# Changing a minibinder against a Staphylococcus DUF1722 protein

The target is a DUF1722 domain-containing protein from Staphylococcus.

Target sequence: MKEITKIQKYWHYQKYNVMMRDYRDYLHIKTIIKHGATYEELIQAIDTILQKPIGHKAFINTFQHLWGYFKKEATIEEKEHYLQIMDLLESQSTHYTSYIHFIQQLIQKYNNQYLYQSAIMDIS

Starting binder sequence: QPASEFDYLKIIRMFLRRYRRMRAEMEAQGASEQEVAAFIQAFFDELERALSENGPDFFDEDDFF

The predicted pose of the binder on its target:
Amino acid sequence: MKEITKIQKYWHYQKYNVMMRDYRDYLHIKTIIKHGATYEELIQAIDTILQKPIGHKAFINTFQHLWGYFKKEATIEEKEHYLQIMDLLESQSTHYTSYIHFIQQLIQKYNNQYLYQSAIMDIS
Amino acid sequence: QPASEFDYLKIIRMFLRRYRRMRAEMEAQGASEQEVAAFIQAFFDELERALSENGPDFFDEDDFF
């Protein structure tokens, strides 16, 4: 597999993991890829970022990005569930895994091929 | 211009405060399931419009640089 293809595939896999740590880290990875980072440099930069805990503000931002894939297709019940999760997050709930499970259910129900390749699917 | 200039988390907070208030009022008045569903649909449509007008453009542009 060509190095650029490995970079693109790995970034696609890890981008939401990075984004939920800190949005500035997400932008940093985009910048180093744009400026010619090697595959090994990408792996090491992402490994460093993923040592950080999930950031609450960064998670809310990431959750909204992921919800955006489904907002037009979602049922009224799913939209209400989304609003309930956002209300809990605003009230400082840190039950991030259960909120990711809601997204995983949407990915499966709506067969989103792009998000099937994300590390989001591997979170248990 | 940068994504952080449009902090859509602030927009979401404003909408959630209104959502909480309106849902509490509807519950106090005994609103029907149909009235709640109509409210949720209209509320979500308004939220989506606000995010589209004031939020950053996302989706797929970073897949290829």

All structures here, and every gain or loss in binding, are computed predictions that no experiment has checked.

## 1. R13V/R20T

Binder R13 and R20, on the first helix, form salt bridges with target E90 and D87. What happens when small, uncharged residues replace them?

The mutant ranks far worse than the starting design, which remains the parent sequence. No reliable binding arrangement emerges, probably because valine and threonine lack the reach and charge to engage this acidic patch.

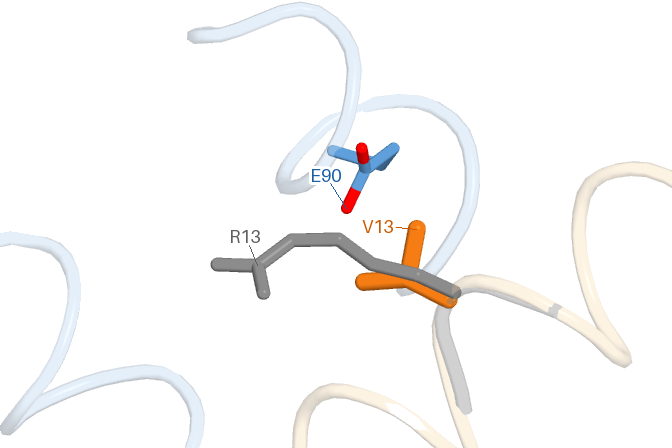
R13V overlaid on the parent pose near target E90, with the old side chain gray, the new one orange and target residues blue. The close-ups each come from a single predicted structure, whose polar contacts are dashed; the text counts only contacts that most of the models share.

## 2. Q41E/E48R

On the binder's second helix, Q41 grazes target I76 and E48 pairs with target K71. How does altering their charges play out?

The calculation strongly disfavors it and cannot place the binder with confidence. A likely cause is that arginine turns the attraction to target K71 into repulsion, though Q41E may contribute.

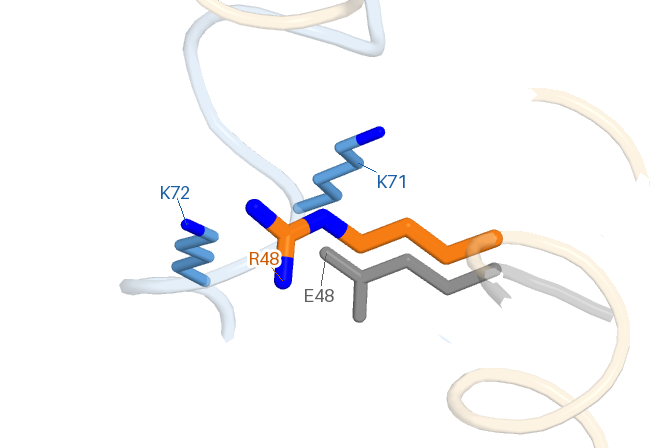
E48R overlaid on the parent pose beside target K71 and K72.

## 3. D62E

Binder loop residue D62 forms a salt bridge with target K15 and rests against K30. Does a longer acid matter?

The ranking is essentially unchanged, and the parent sequence stays. Glutamate holds no lasting contact, suggesting that the original salt bridge contributes little.

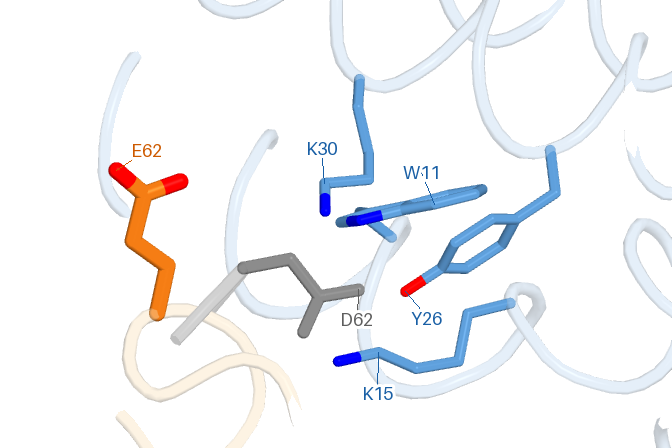
D62E with target W11, K15, Y26 and K30.

## 4. I40H/L47S

In the binder's second helix, I40 lies against target E80, while L47 brushes target Y82 and L83. What do polar replacements do?

This mutant underperforms badly in silico, with no dependable pose. Losing these hydrophobic side chains may disturb both the interface and the packing between the binder's helices.

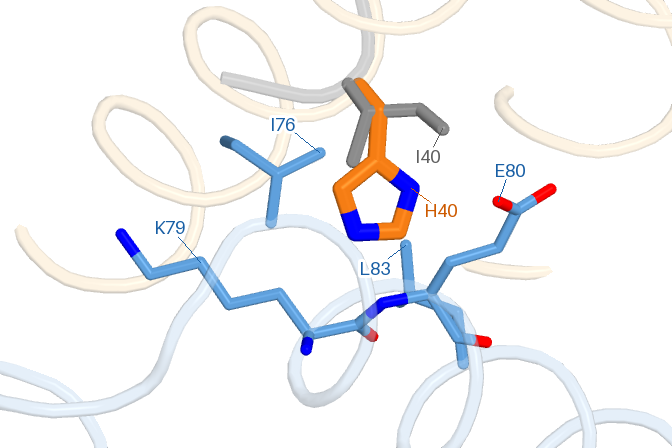
I40H overlaid on the parent pose among target I76, K79, E80 and L83.

## 5. Y19N/F44I

Binder Y19 touches target L83, and binder F44 nestles among target W67, K71, K79 and Y82. What follows from removing both rings?

The mutant ranks worse, and its placement is uncertain. The smaller side chains presumably cover this partly hydrophobic surface less well, but their effects cannot be separated.

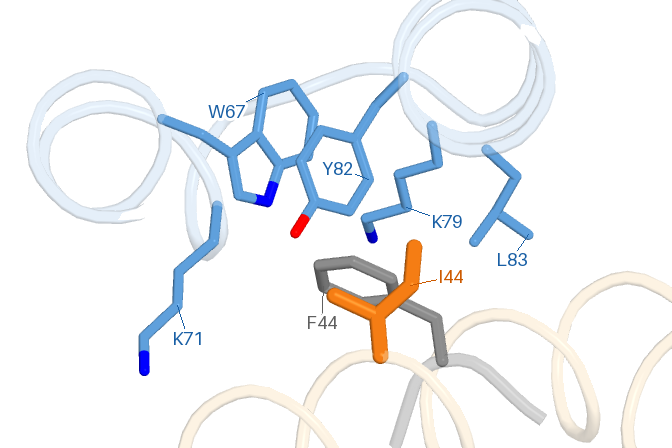
F44I with target W67, K71, K79, Y82 and L83.

## 6. G55F

Binder G55 sits in a loop and makes no persistent target contact. What does phenylalanine do there?

It ranks far better, and this mutant becomes the parent sequence. F55 has no steady target partner either, but the binder shifts, bringing its Y19 against target E80 and its F64 against target Y114. The benefit seems indirect: replacing flexible glycine may restrict the loop's shape.

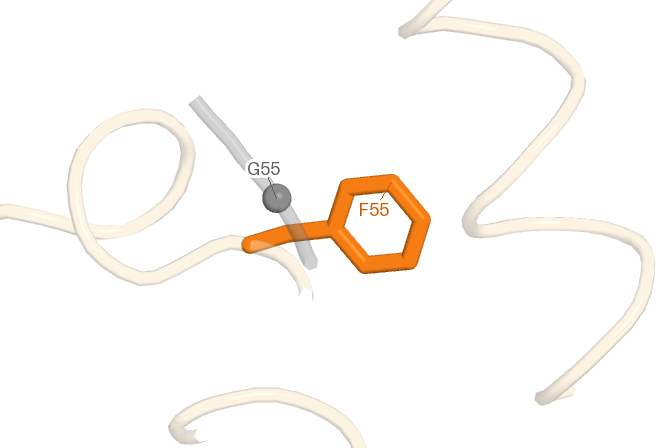
G55F, with no target residue close enough to draw.

## 7. F44Y/F64D

Binder F44 now contacts target W67, K79, Y82 and L83, while binder F64 leans on target Y114. How do an added hydroxyl and a loop acid fare?

The modelled interface improves, and both changes enter the parent sequence. Y44 retains most of the ring's packing and hydrogen-bonds to target W67. D64 meets target K30 and forms a salt bridge with K34, although binder Y19 loses target E80. Either new polar interaction could explain the gain.

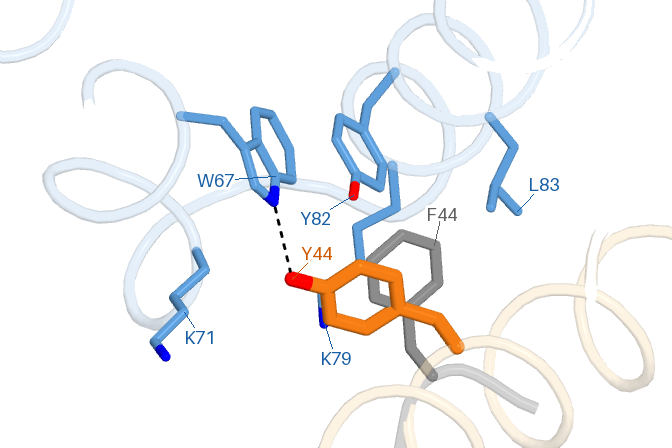
F44Y among target W67, K71, K79, Y82 and L83.

## 8. E5L

Binder E5, early in the first helix, only skims target Y23 and N61. What is the effect of leucine?

The change is disfavored by the calculation. Leucine settles against target N61, and the hydrogen bond from binder Y8 moves from target N61 to Q64. This edge position may suit a charged side chain more than added packing.

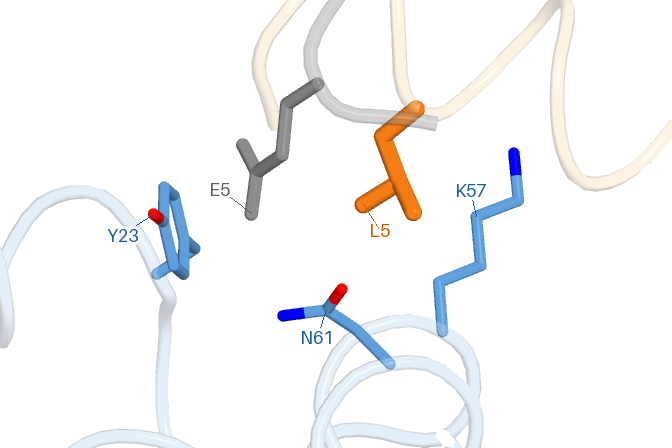
E5L near target Y23, K57 and N61.

## 9. I12Q/F58M/D62R/F65Q

Binder I12 contacts target M86. In the binder's loop, F58 covers target Q64 and H65, D62 grazes target Y114, and F65 meets target Q8. What comes of replacing all four?

The modelled interface deteriorates sharply. Q12 hydrogen-bonds to target Q64 and R62 lies against target Y69 and Y114, but M58 scarcely reaches target H65 and Q65 disengages. Lost hydrophobic packing plausibly outweighs the new contacts.

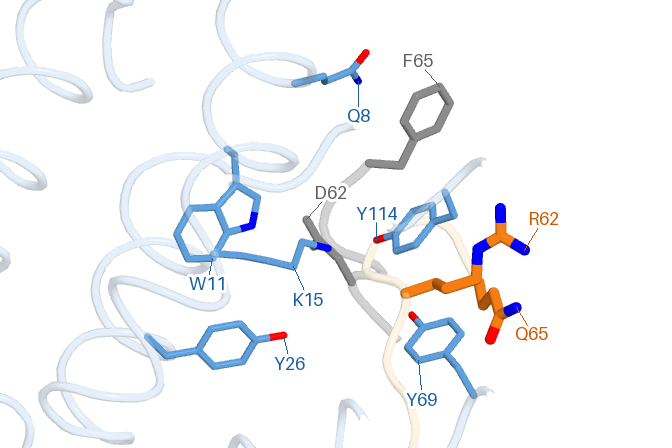
D62R/F65Q with target Q8, W11, K15, Y26, Y69 and Y114.

## 10. R13A/Y44F

Binder R13 pairs with target E90, and binder Y44 hydrogen-bonds to target W67. What if the charge and the hydroxyl are removed?

The result ranks far worse. A13 still touches target E90 and F44 keeps the ring in its site, but the salt bridge and hydrogen bond vanish. Packing alone appears insufficient at one or both positions, even with new hydrogen bonds elsewhere.

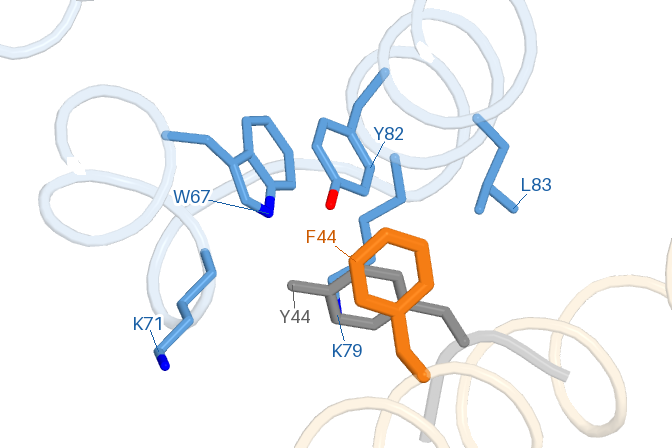
Y44F among target W67, K71, K79, Y82 and L83.

## 11. L16M

Binder L16, on the first helix, sits against target M86, D87 and E90. How does methionine compare?

The two rank about level, so leucine stays. Methionine keeps those neighbors and also reaches target L83. Either hydrophobic side chain seems adequate, and extra contact need not bring a better ranking.

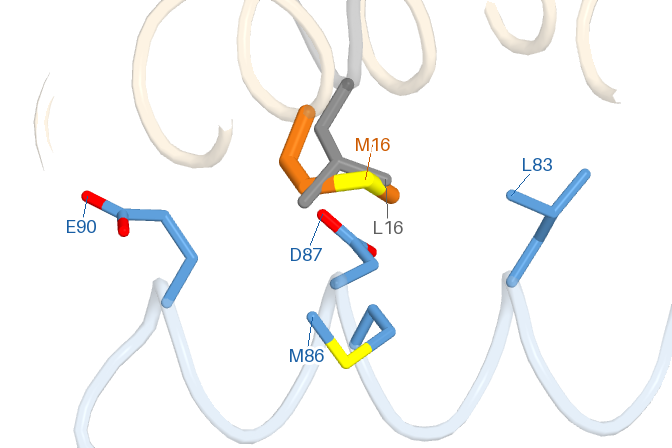
L16M beside target L83, M86, D87 and E90.

## 12. Q1R/E5W/I12L/E48D

Binder Q1 hydrogen-bonds to target D22, E5 skims target Y23 and N61, I12 touches target M86, and E48 pairs with target K71. How do these four changes fare together?

The mutant underperforms in silico. R1 lets go of the target and W5 rests on target N61, while L12 and D48 keep their partners. Loop contacts with target H65 and Y69 also disappear, so the cost may be spread over several sites.

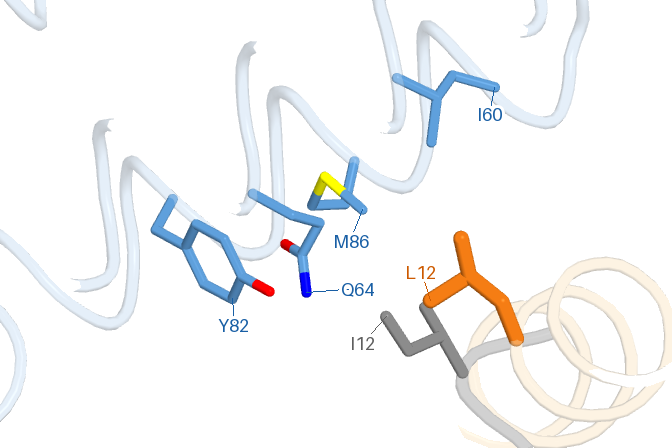
I12L with target I60, Q64, Y82 and M86.

## 13. D57P/F59G

In the binder's loop, D57 has no regular target partner and F59 lies on target G68. What happens with rigid proline and flexible glycine?

The pair ranks worse. Neither new residue holds a target contact, although binder D60 gains hydrogen bonds to target K15 and Y16. Altered loop geometry may be responsible, but the contacts do not settle the cause.

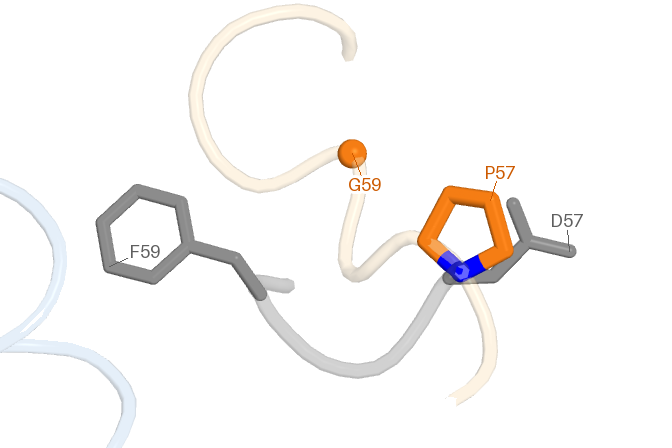
D57P/F59G with the old binder overlaid on the new pose and no target residue close enough to draw.

## 14. E5T/I12L/R23M/E61S

Binder E5 brushes target Y23 and N61, I12 contacts target M86, R23 pairs with target E80, and E61 hydrogen-bonds to target Y69. Where does this combination land?

The calculation disfavors it. T5 disengages, L12 keeps its partner, M23 hardly reaches target E80, and S61 makes a backbone hydrogen bond with target Y26. The missing salt bridge is one plausible cost among several.

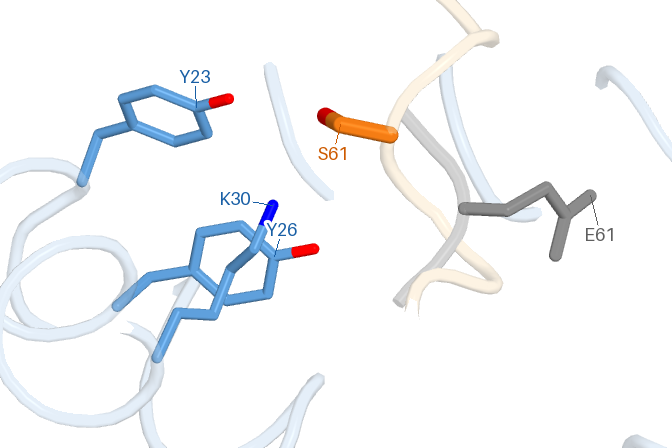
E61S near target Y23, Y26 and K30, with the old binder overlaid on the new pose.

## 15. E48W

Binder E48 lies along target K71 and forms a salt bridge with it. What does a large aromatic residue do here?

The modelled interface deteriorates. Tryptophan spreads over target W67, K71 and Y82 but cannot form the salt bridge. Since this change comes alone, it suggests that charge pairing here is worth more than broader packing.

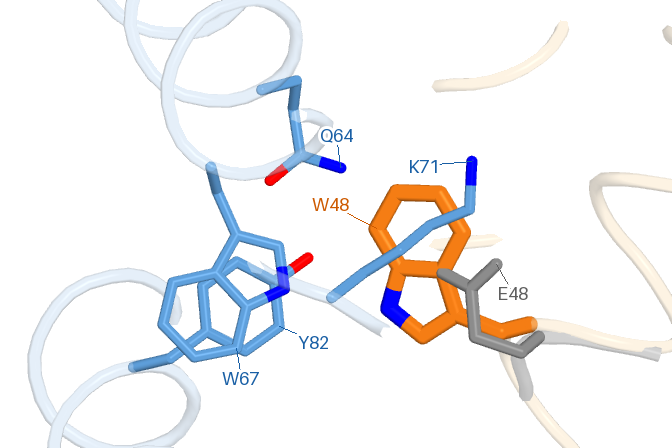
E48W with target Q64, W67, K71 and Y82.

## 16. L16F/R20Y/E48Y/D62F

Binder L16 touches target M86, D87 and E90, R20 and E48 pair with target D87 and K71, and D62 grazes target Y114. What if all become aromatic?

The mutant ranks far worse. The binder shifts, with F16 against target L83 and D87, Y20 hydrogen-bonded to target D87, Y48 on target K71, and F62 unengaged. Lost salt bridges and added bulk probably both hurt.

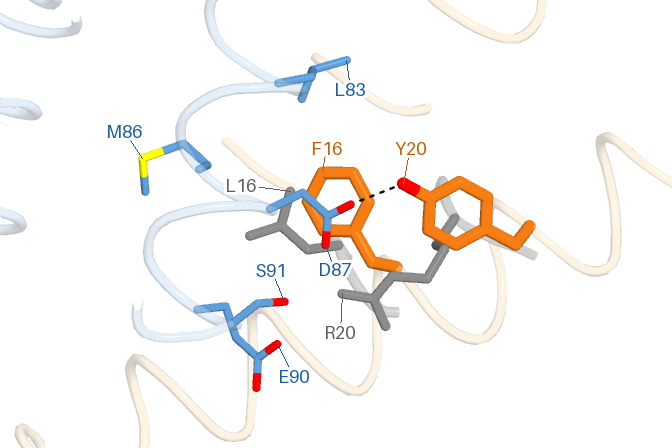
L16F/R20Y with target L83, M86, D87, E90 and S91.

## 17. P2S/R23E/Y44R/F58M

Binder P2 touches target R24, R23 pairs with target E80, Y44 sits among target W67, K79 and Y82, and F58 covers target Q64 and H65. What results from changing them together?

The calculation heavily disfavors the mutant and finds no trustworthy pose. Repulsion is a reasonable guess, since the parent arrangement would put E23 near target E80 and R44 near target K79.

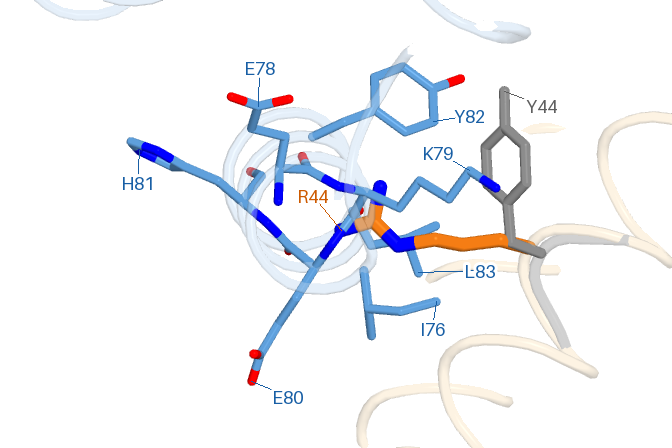
Y44R overlaid on the parent pose near target I76, K79, Y82 and L83.

## 18. R23K/D63T

Binder R23 and loop residue D63 form salt bridges with target E80 and K30, respectively. How do lysine and threonine perform?

They underperform the parent sequence in silico. K23 preserves its salt bridge, whereas T63 loses contact, and binder F43 leaves target L83. The lost loop charge may matter, though lysine could also be an imperfect substitute.

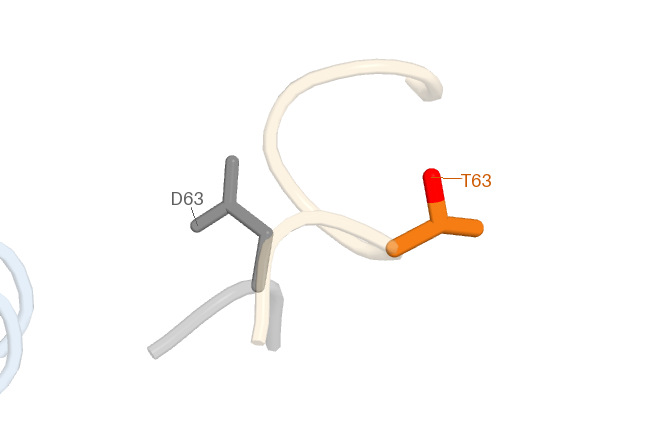
D63T with the old binder overlaid on the new pose and no target residue near enough to show.

## 19. Q1M/A37M/F59G/D60N

Binder Q1 hydrogen-bonds to target D22, A37 on the second helix just reaches target I76, F59 lies on target G68, and D60 has no steady partner. What is the net effect of these changes?

The mutant outperforms the parent sequence in silico, and all four changes are kept. M37 packs against target I76 and E77, G59 brushes target H65, and M1 and N60 hold no target contact. Binder D62 gains a backbone hydrogen bond with target K15. The longer reach of M37 is a plausible but unisolated cause. F59G also appears in the lower-ranking mutant 13, so it does not decide the outcome alone.

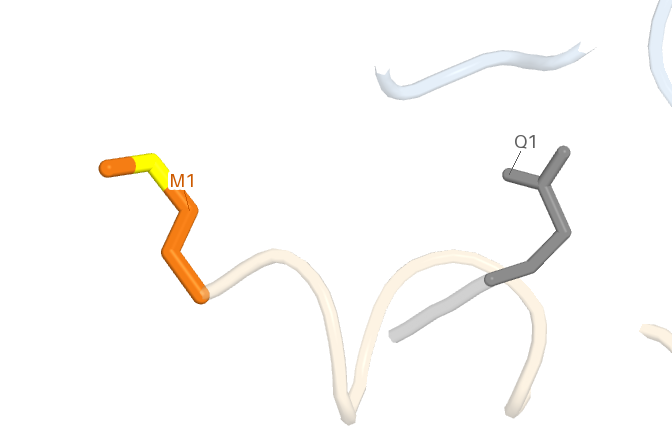
Q1M with the old binder overlaid on the new pose and no target residue within drawing range.

## What the target wants from a binder

The best design carries Q1M/A37M/F44Y/G55F/F59G/D60N/F64D. It ranks far better than the start, and its interface is confidently predicted.

Final binder sequence: MPASEFDYLKIIRMFLRRYRRMRAEMEAQGASEQEVMAFIQAFYDELERALSENFPDFGNEDDDF

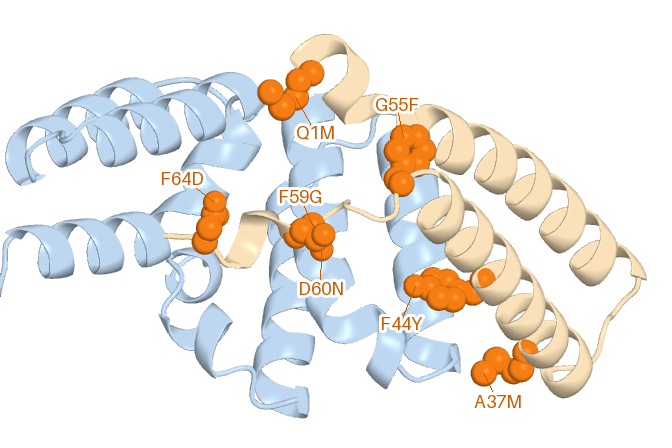
The final complex, with the target pale blue, the binder pale orange and side chains that differ from the start as orange spheres.

On the binder's first helix, the predictions favor hydrophobic side chains at 9, 12, 16 and 19, facing target I60, M86 and L83. Alongside them, arginines at 13, 20 and 23 pair with target E90, D87 and E80, and binder Y8 hydrogen-bonds to target N61. Every mutant replacing binder E5 ranks worse.

On the second helix, they favor tyrosine at 44 beside target W67 and glutamate at 48 opposite target K71. Nonpolar residues at 37, 40 and 43 cover the target helix from I76 to L83. In the binder's loop, they favor phenylalanine at 55, the only gain traced to a single change, and the best design has F58 on target Q64 and H65 and D64 paired with target K30.

The predictions argue against removing or reversing the helices' paired charges, trading them for aromatic bulk, or making their hydrophobic positions polar. Most of this evidence comes from combined changes, so the overall pattern is firmer than the preference at any one position.